# Reading an interface: redesigning a minibinder against CmpR

Let us begin with the two chains. The target is CmpR, an HTH-type transcriptional activator from Planctomycetota and a member of the LysR family of bacterial regulators.

Target, CmpR: MQLRSLELFCSVAQQRSFSRAAETHAVTQSAVSQAVLHIEEVLGARLVDRSKRPLNLTDAGAVFHQGLRKILGDYRALEQEVRCLGSRLQGRVRVAAIYSVAASYMPEATAAFQQMHPDVEIRIEPATPTRVVELASSGEADFGLISYARGTRAVRSTHWQKEPMRLICAPEHPMATAGDVELNSLNKLPMIGFETSLKVRREIDQFFSHHGVRPNYQFEYDNLDSMIRAIQANQGIGILPEAAVRRETAAGSLRVVACPELSLQRPLGIIRRRSGKLSPAAREFAEMLLGKPIEPPRTASSSANSAAYAKPDAEGKLPRTASNGAAAKAKGNATSQANSNTHSKPKPKSKSVHIPR

Binder, the 85-residue starting design: SRVRITRRMLDNAQQGVPEDIRNAIRAVREGADDEDLMIVARILILSGPDPDDDSDPEVNALFRELLDALLRTGSPAARRVRRLR

Predicted starting complex, target first:
């Protein structure tokens, strides 16, 4: 079975159309159909149900497609590894990120990385938490960026950073000029909150309960943009990730209220599928975000349980220049040295090289 | 009224929020439709615990209970997760 035929099948599966797959791969629809029929003959199973519009995969087709995305992802990472042995980093890195991370951290991070590595294209896909896990586990994204990351059957996780949660108000709110505010002064003040169903809200409420604070939630929202607008309109104060309000605080439309007792942080992590390696470009981007080497993948027999979510504790700061700040824990899948050592790079880089997908 | 499985419930369940996993179990037991059951199957495939990793025993137990509840439905979604047992 030829690699080309497998790629044609994945294109048919993804686009649910033989003609669109043919266009994508600059071949005839007849060639695509013959490739799929040959695969079906070799496997002894029908993979595509042509009786539906748009066409569907059979159960066998769905299993095969899911497995092939992973296999082809690993193959592309290997090709990238070989190409990078004699040259600088190149290729495409695909990162799935939750919406808040995609909007707040990724523009600066991608710009900095692409300036350093102009032959690398970074593609950021904003998505829900579940979609981020799905993209990372299938290999469609090289890695994912998500809050409250956990190791699962499908992915391993590496701690990225903890972003500080800040008390935020409109510039006309009395607390904007109050100096250092005690946490207990928040009792019964009108607050803008996350919806009770969100994990971040549960963490905030647990923090408040531990400190004897009983907030008065006037409005609740499931997204940061609506919360920011409500706080800007002086409808209440709120607790938000610092990075999410950076533009508004710089512009003066929101104020950070100094509250030394507010130690709450939102953890962010990098997730990736449990098997395979990051490509050299993907690993270098992940290491730039972490500010340290990412652990190499272990063999399947040795790495299954080693990903006890041991991660660096970056105190909510973006690790772009920075620092490996708060805690030196690691897991997720890799030290950086897996194959960043391309033999044609005359770099004495201390952390070296892994090339996965 | 019908019990619906919302995207928010499943995103939170995926992130290991115990109350949302319990709500998903309740929804499955109370007769969620096939579309919602397929969403539950996807969450179990993506976010179910590694059987060799017990780093969060409460969440792991809840996901096992959710799997058992889905399997008892006999639905198309149950067939997708039979291998996770």
């Amino acid at each position: 079975m030829q690699l080309r035929s497998l790629e044609l099948f994945c294109s048919v599966a993804q686009q649910r159309s033989f003609s669109r797959a043919a266009e994508t791969h600059a071949v005839t629809q007849s060639a695509v159909s013959q490739a799929v029929l040959h695969i079906e003959e070799v496997l002894g199973a029908r993979l595509v149900d042509r009786s539906k519009r748009p066409l569907n995969l059979t159960d066998a087709g769905a299993v095969f497609h899911q497995g092939l995305r992973k296999i082809l992802g690993d193959y592309r990472a290997l090709e990238q590894e070989v190409r990078c042995l004699g040259s600088r980093l190149q290729g495409r890195v695909r990162v799935a990120a939750i919406y808040s991370v995609a909007a707040s951290y990724m523009p600066e991070a991608t710009a900095a990385f692409q300036q350093m590595h102009p032959d690398v294209e970074i593609r950021i896909e904003p998505a829900t938490p579940t979609r981020v896990v799905e993209l990372a586990s299938s290999g469609e994204a090289d890695f994912g960026l998500i809050s409250y990351a956990r190791g699962t059957r499908a992915v391993r996780s590496t701690h990225w950073q903890k972003e500080p949660m800040r008390l935020i108000c409109a510039p006309e709110h009395p607390m904007a000029t109050a100096g250092d505010v005690e946490l207990n002064s928040l009792n019964k003040l009108p607050m803008i909150g996350f919806e009770t169903s969100l994990k971040v809200r549960r963490e905030i409420d647990q923090f408040f309960s531990h400190h004897g604070v009983r907030p008065n939630y006037q409005f609740e929202y499931d997204n940061l943009d609506s919360m920011i607008r409500a706080i800007q309109a002086n409808q209440g104060i709120g607790i938000l990730p610092e990075a999410a309000v950076r533009r508004e605080t710089a512009a003066g439309s929101l104020r950070v209220v100094a509250c030394p007792e507010l130690s709450l942080q939102r953890p962010l992590g990098i997730i990736r599928r449990r098997s395979g390696k990051l490509s050299p470009a993907a690993r270098e981007f992940a290491e730039m975000l972490l500010g340290k080497p990412i652990e190499p993948p272990r063999t399947a027999s040795s790495s299954a349980n080693s990903a006890a979510y041991a991660k660096p504790d970056a105190e909510g700061k973006l690790p772009r220049t920075a620092s490996n700040g708060a805690a030196a824990k690691a897991k997720g899948n890799a030290t950086s040295q897996a194959n960043s050592n391309t033999h044609s790079k005359p770099k004495p880089k201390s952390k070296s090289v892994h090339i996965p997908r | 009224s019908r019990v619906r499985i919302t995207r928010r419930m499943l995103d939170n369940a995926q992130q290991g929020v115990p109350e949302d996993i319990r709500n998903a179990i309740r929804a499955v037991r109370e007769g969620a439709d096939d579309e919602d059951l397929m969403i539950v199957a996807r969450i179990l495939i993506l976010s179910g615990p590694d059987p060799d990793d017990d780093s969060d025993p409460e969440v792991n137990a809840l996901f096992r209970e959710l799997l058992d509840a889905l399997l008892r439905t006999g639905s198309p979604a149950a067939r997708r997760v039979r291998r996770l047992r």

Everything here is computed: structures and verdicts alike come from a structure prediction model's view of the interface, and no assay has tested any design.

Now the site. The target offers a small nonpolar patch, with Pro129, Val133, Ile146, Tyr148 and Leu198, ringed by charge. Arg150, Arg153, Lys199, Arg202 and Arg274 are basic; Glu134, Glu195 and Asp222 are acidic.

The starting binder lays helix 1 across this patch. Its Gln14 touches Thr130 and Val133, and Gln15 sits on Pro129. Glu19 and Asp20, in helix 2, pair with target Arg202. Leu46, in helix 3, rests on Glu134, and the loop after it runs along Arg153.

Each design below changes the running best, which at first is this starting binder.

## 1. Q15F/R26E/E35D

The first design puts Phe at position 15 in helix 1, Glu at 26 and Asp at 35. The set is predicted to be beneficial, and it becomes the running best. Gln15 touches target Pro129 and hydrogen-bonds through its side chain to the backbone of Ser147. Phe15 gives up that bond but covers Pro129, Tyr148 and the Lys199 side chain. A larger aromatic surface probably suits this patch better. The pose also shifts, bringing binder Leu10 onto Thr130, and positions 26 and 35 don't touch the target, so the credit stays shared.

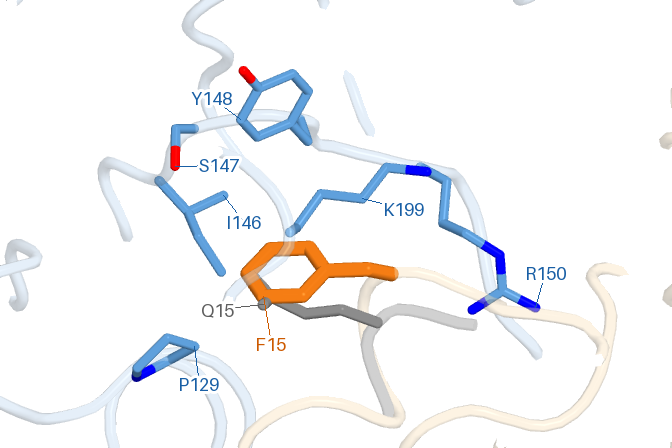
Close-up of Q15F, old side chain gray and new one orange, with target residues including Pro129, Tyr148 and Lys199 in blue. These views use one predicted model apiece and draw its polar contacts as dashes; the text counts only contacts that most of the models share.

## 2. E19Q/E58Y/R79A

Next come Gln at 19 in helix 2, Tyr at 58 in helix 4 and Ala at 79 in helix 5. Together they are predicted to be strongly deleterious, and the running best stays. The model no longer places this binder with confidence, so there are no new contacts to read. Before the change, Glu19 only grazes target Arg202, Glu58 faces away from the target, and Arg79 forms a salt bridge with the binder's own Asp59. Losing that internal pairing may hurt the fold, but the three replacements can't be separated.

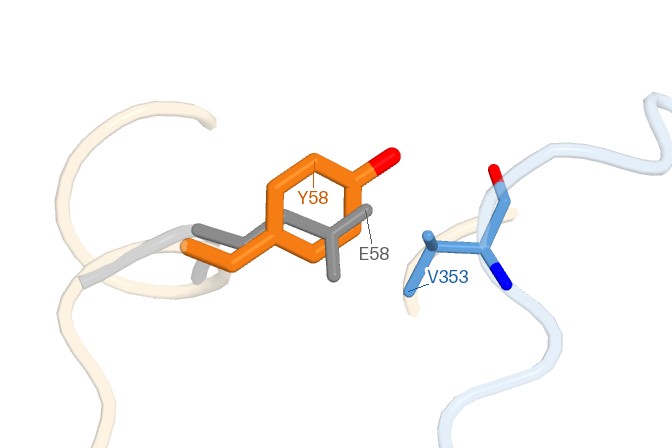
Close-up of E58Y, the variant laid onto the earlier design's pose, with target Val353 drawn.

## 3. N23R/L46H/P49R

This design places Arg at 23, His at 46 and Arg at 49. It is predicted to be strongly deleterious; the running best is kept. Again the predicted docking falls apart. Leu46, near the end of helix 3, had been nestled against target Val133 and Glu134, with its backbone hydrogen-bonded to Thr152. Pro49 lies beside Arg150 and Arg153, so an Arg there probably adds charge repulsion. How much each replacement costs is unknown.

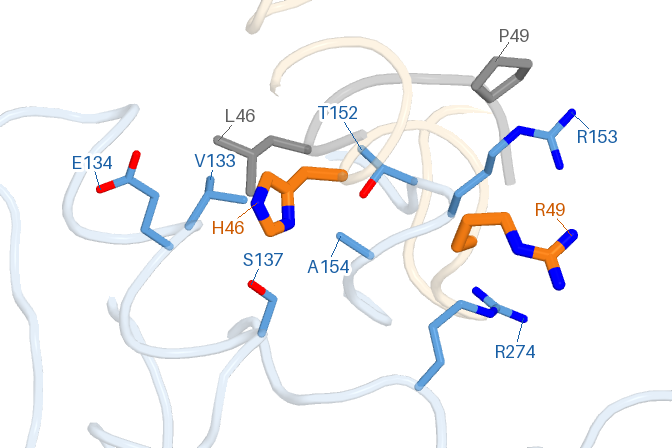
Close-up of L46H and P49R, the variant laid onto the earlier design's pose, with target residues including Val133, Glu134 and Arg153.

## 4. L10A/N12Q/L84F

Two replacements fall in helix 1, Ala at 10 and Gln at 12, and one in helix 5, Phe at 84. The prediction is strongly deleterious, and nothing is carried forward. Leu10 covers target Thr130, Asn12 reaches the backbone of Ser197 with its side chain, and Leu84 leans on Arg153. All three positions are in use, and the variant has no trustworthy pose. Ala is smaller than Leu and likely leaves a gap at Thr130, though that is only one candidate cause.

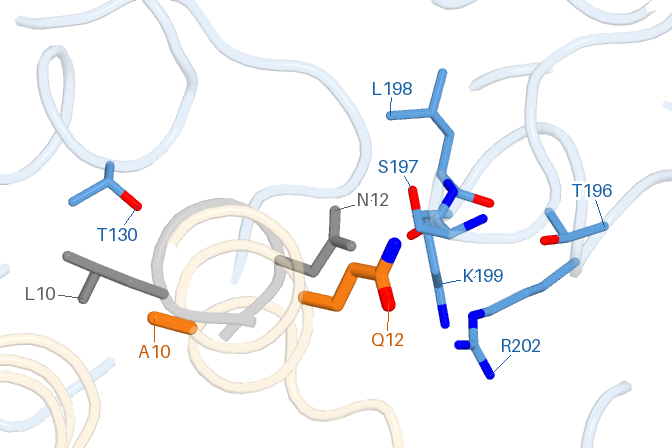
Close-up of N12Q and L10A, the variant laid onto the earlier design's pose, with target residues including Thr130, Ser197 and Leu198.

## 5. D36E/S47A/G48M

Here Glu replaces Asp36, Ala replaces Ser47 and Met replaces Gly48, where helix 3 runs into its loop. The design is predicted to be beneficial and is the new running best. Position 36 touches nothing on the target. The Ser47 hydrogen bond to Arg150 comes from the backbone, so Ala47 keeps it. Met48 keeps Gly48's backbone bond to Arg153 and adds a side chain lying against that same residue. This extra contact may help, even though Asp20 loses its salt bridge with Arg202.

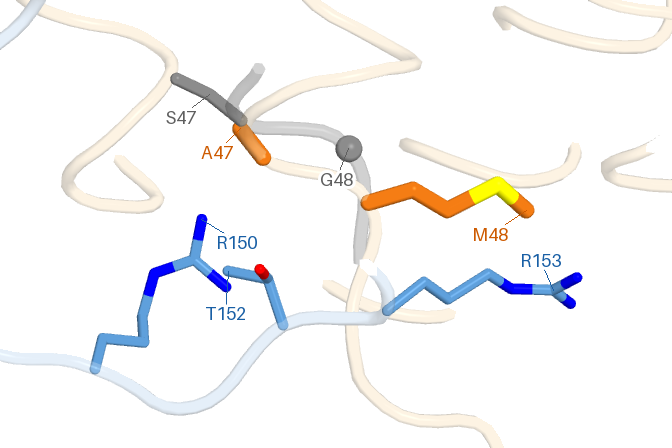
Close-up of G48M and S47A, with target residues Arg150, Thr152 and Arg153.

## 6. R8L/N12K/F15N

All three replacements are in helix 1: Leu at 8, Lys at 12 and Asn at 15. They are predicted to be deleterious, and the running best holds. Arg8 had a salt bridge with target Glu195 and a hydrogen bond to Ser197; Leu8 has neither. Lys12 still touches Ser197 but loses the bond to its backbone. Asn15 keeps Lys199 and lets go of Pro129 and Tyr148. The likely theme is lost charge pairing and lost nonpolar cover, in unknown proportions.

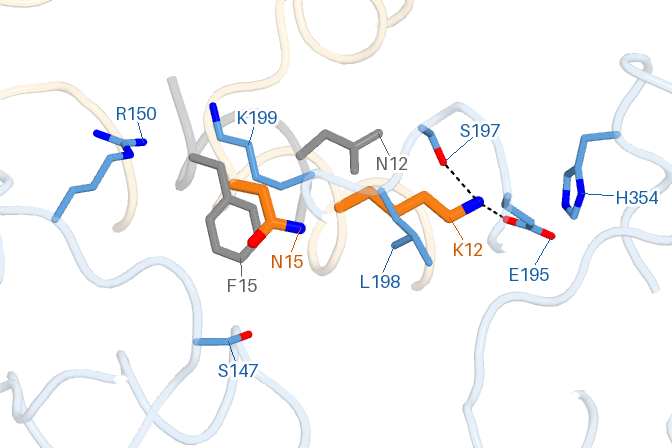
Close-up of F15N and N12K, with target residues including Ser147, Ser197 and Lys199.

## 7. F15L/R42L/P51T

Now Leu goes in at 15, Leu at 42 in helix 3 and Thr at 51 in the following loop. This one is predicted to be strongly deleterious, so the running best remains. Leu15 is still nonpolar but lacks the aromatic ring. Leu42 can't form the salt bridge that Arg42 makes with target Glu134, and Pro51 had been resting on Arg153. With the predicted pose lost, the missing charge pair is a reasonable suspect, not a proven one.

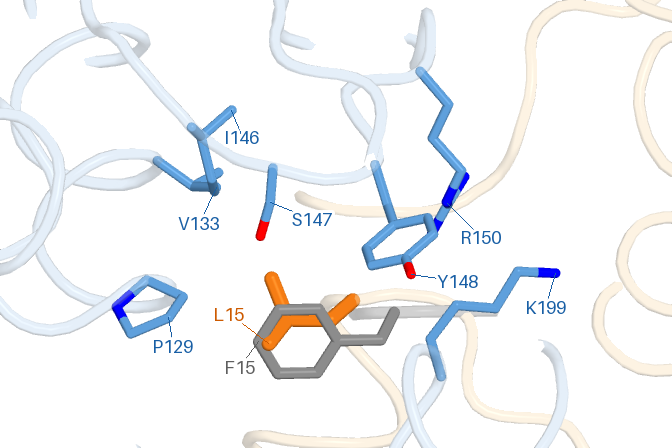
Close-up of F15L, with target residues including Pro129, Tyr148 and Lys199.

## 8. F15H/L46D

Just two replacements this time: His at 15 and Asp at 46. The pair is predicted to be strongly deleterious and is dropped. His keeps an aromatic ring but is more polar than Phe. Asp46 puts a negative charge where Leu46 had been sitting against Val133 and Glu134. Like charges repel, so Asp beside Glu134 is probably unwelcome. The model finds no reliable placement, and the two effects remain entangled.

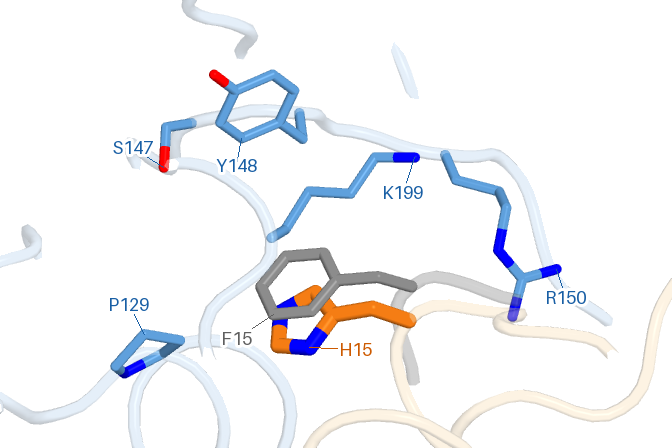
Close-up of F15H, the variant laid onto the earlier design's pose, with target residues including Pro129, Tyr148 and Lys199.

## 9. P49Q/P51W/L84D

This design replaces two loop prolines, with Gln at 49 and Trp at 51, and puts Asp at 84 in helix 5. It is predicted to be strongly deleterious; the running best is unchanged. All three positions lie near target Arg153, which Pro51 covers and Leu84 reaches with a backbone hydrogen bond. An acid near an arginine might look attractive, yet the binding pose is not recovered. The contacts don't say why.

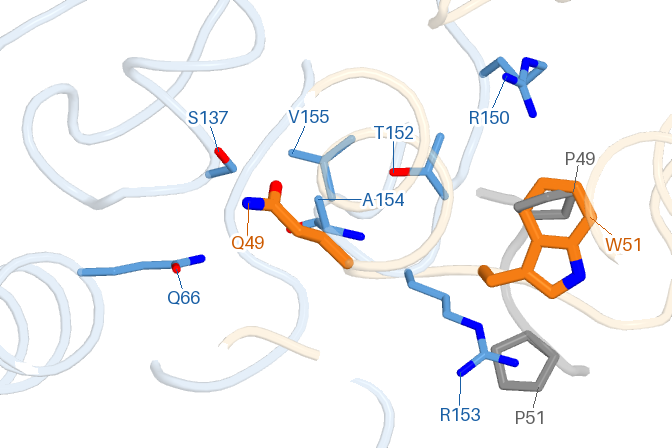
Close-up of P49Q and P51W, the variant laid onto the earlier design's pose, with target residues including Arg150, Thr152 and Arg153.

## 10. L10Y/R42L/R79G

Tyr enters at 10, Leu at 42 and Gly at 79. The outcome is predicted to be strongly deleterious, and the running best stands. This time there is a pose to inspect. Tyr10 still covers Thr130 and even gains a hydrogen bond to target Glu134. Leu42, however, no longer touches the target, so the Arg42 salt bridge with Glu134 is gone. The new hydrogen bond evidently doesn't rescue the design, and lost charge pairing may be part of the reason.

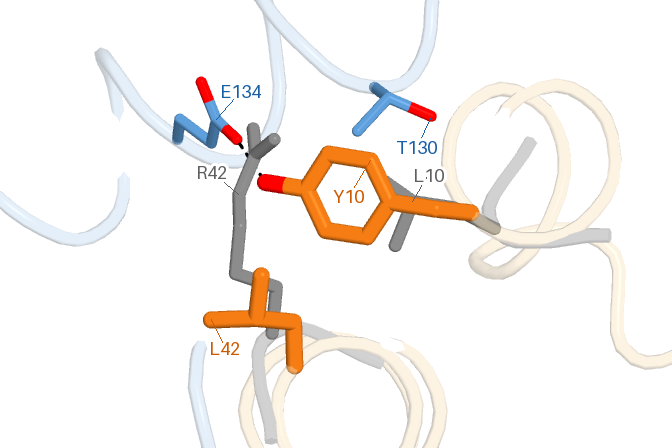
Close-up of L10Y and R42L, with target residues Thr130 and Glu134.

## 11. R8Q/L46M/D52E

The replacements are Gln at 8, Met at 46 and Glu at 52 in the loop. They are predicted to be strongly deleterious, and the design is set aside. Met46 keeps every contact Leu46 had. Gln8 merely brushes Ser197, having lost the salt bridge with Glu195, and Glu52 loses the one Asp52 made with target Arg298. Loss of charge at position 8 is a plausible contributor, but the pose shifts too.

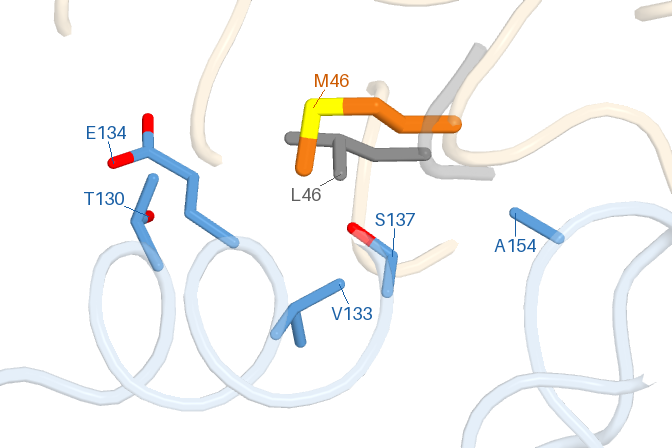
Close-up of L46M, with target residues including Val133, Glu134 and Ala154.

## 12. I45G/D52N

Gly replaces Ile45 in helix 3, and Asn replaces Asp52. The pair is predicted to be neutral, so the running best isn't replaced. Ile45 had only a light touch on target Gln66 and Ala154, and Gly45 keeps just the latter. Asn52 has no charge and loses the salt bridge with Arg298, while Asp20 regains its own with Arg202. One gain may offset the other loss.

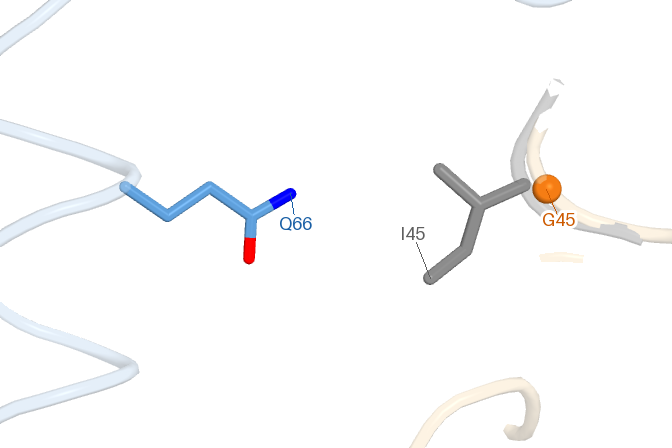
Close-up of I45G, with target residue Gln66.

## 13. V17Y/L46Y/D50Q

Tyr goes in at both 17 and 46, and Gln at 50. The design is predicted to be strongly deleterious and goes no further. Val17 is only marginally in contact with Arg202. Leu46 fills its place against Val133 and Glu134, and Asp50 forms a salt bridge with target Arg274. Tyr46 is bulkier and may not fit, while Gln50 can't replace the charge. No dependable pose remains to tell these apart.

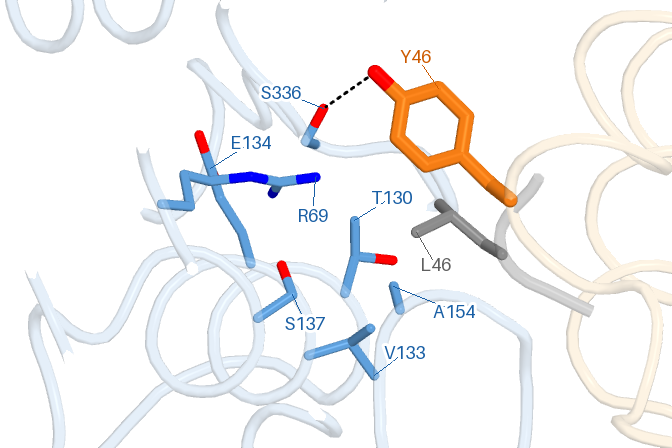
Close-up of L46Y, with target residues including Val133, Glu134 and Ser137.

## 14. D11F/G16L

Phe replaces Asp11 in helix 1, and Leu replaces Gly16 just after it. Together they are predicted to be deleterious, and the running best stays put. Phe11 does gain contact with target Thr128 and a backbone hydrogen bond to Thr130. But the pose shifts, and neighboring Gln14 loses its touch on Pro129 and its side-chain bond to Thr130. The added bulk probably disturbs more than it adds.

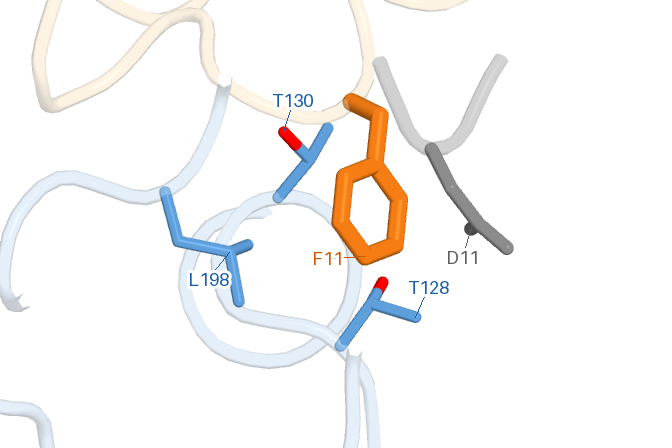
Close-up of D11F, with target residues Thr128, Thr130 and Leu198.

## 15. Q14M/I43M

The last design puts Met at 14 in helix 1 and Met at 43 in helix 3. It is predicted to be strongly beneficial and becomes the running best. Met14 gives up the side-chain bond to Thr130 and the contact with Pro129, but stays on Thr130 and Val133 and keeps its backbone bond to Arg150. Asp11 now meets Pro129 and Thr130, and Arg8 reaches Leu198. A flexible nonpolar side chain probably suits Val133. Position 43 has no target contact, yet its share can't be ruled out.

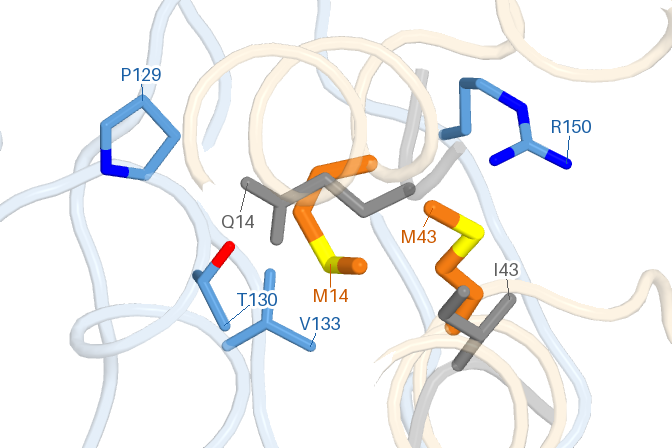
Close-up of Q14M and I43M, with target residues Pro129, Thr130, Val133 and Arg150.

## The design that stands at the end

The overall best is this fifteenth design, predicted to be far better than the start. It carries the replacements from designs 1, 5 and 15.

Final binder: SRVRITRRMLDNAMFGVPEDIRNAIEAVREGADDDELMIVARMLILAMPDPDDDSDPEVNALFRELLDALLRTGSPAARRVRRLR

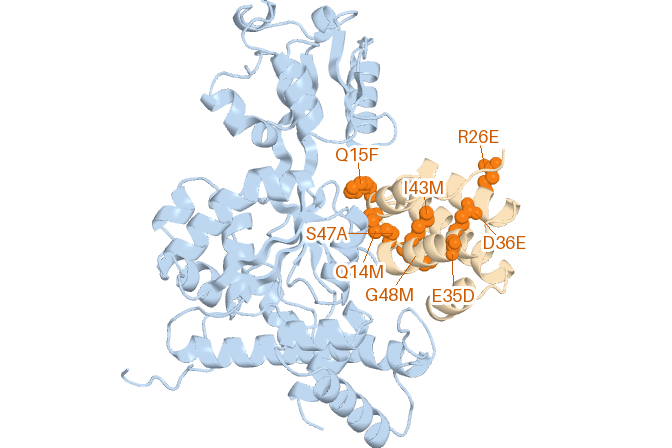
The whole final complex, target pale blue and binder pale orange, with side chains that differ from the start as orange spheres.

## What this target wants from a binder

The predictions favor a helix 1 that is nonpolar in the middle and charged or polar at its edges. Position 15 favors Phe over Pro129, Ile146, Tyr148 and Lys199; Asn, Leu and His all appear in losing sets. Met at 14 and Leu at 10 serve the Thr130 and Val133 side. Arg8 answers Glu195, and Asn12 holds the Ser197 backbone.

In helix 3, Arg42 pairs with Glu134, and both sets that lose it fare much worse. Leu46 is the safest choice on record at its position: His, Asp, Tyr and Met all sit in losing sets, though Met keeps the contacts. Met48 and Pro51 cover Arg153. Acidic side chains suit the basic rim, with Glu19 and Asp20 facing Arg202 and Asp50 facing Arg274.

What to avoid, then, is polar or undersized side chains on the nonpolar patch, positive charge beside Arg150 and Arg153, negative charge beside Glu134, and loss of the charged pairs at 8 and 42. The Asp52 pairing with Arg298 looks more dispensable. Most of these replacements were tried in company, so treat each lesson as a predicted preference, best tested one change at a time.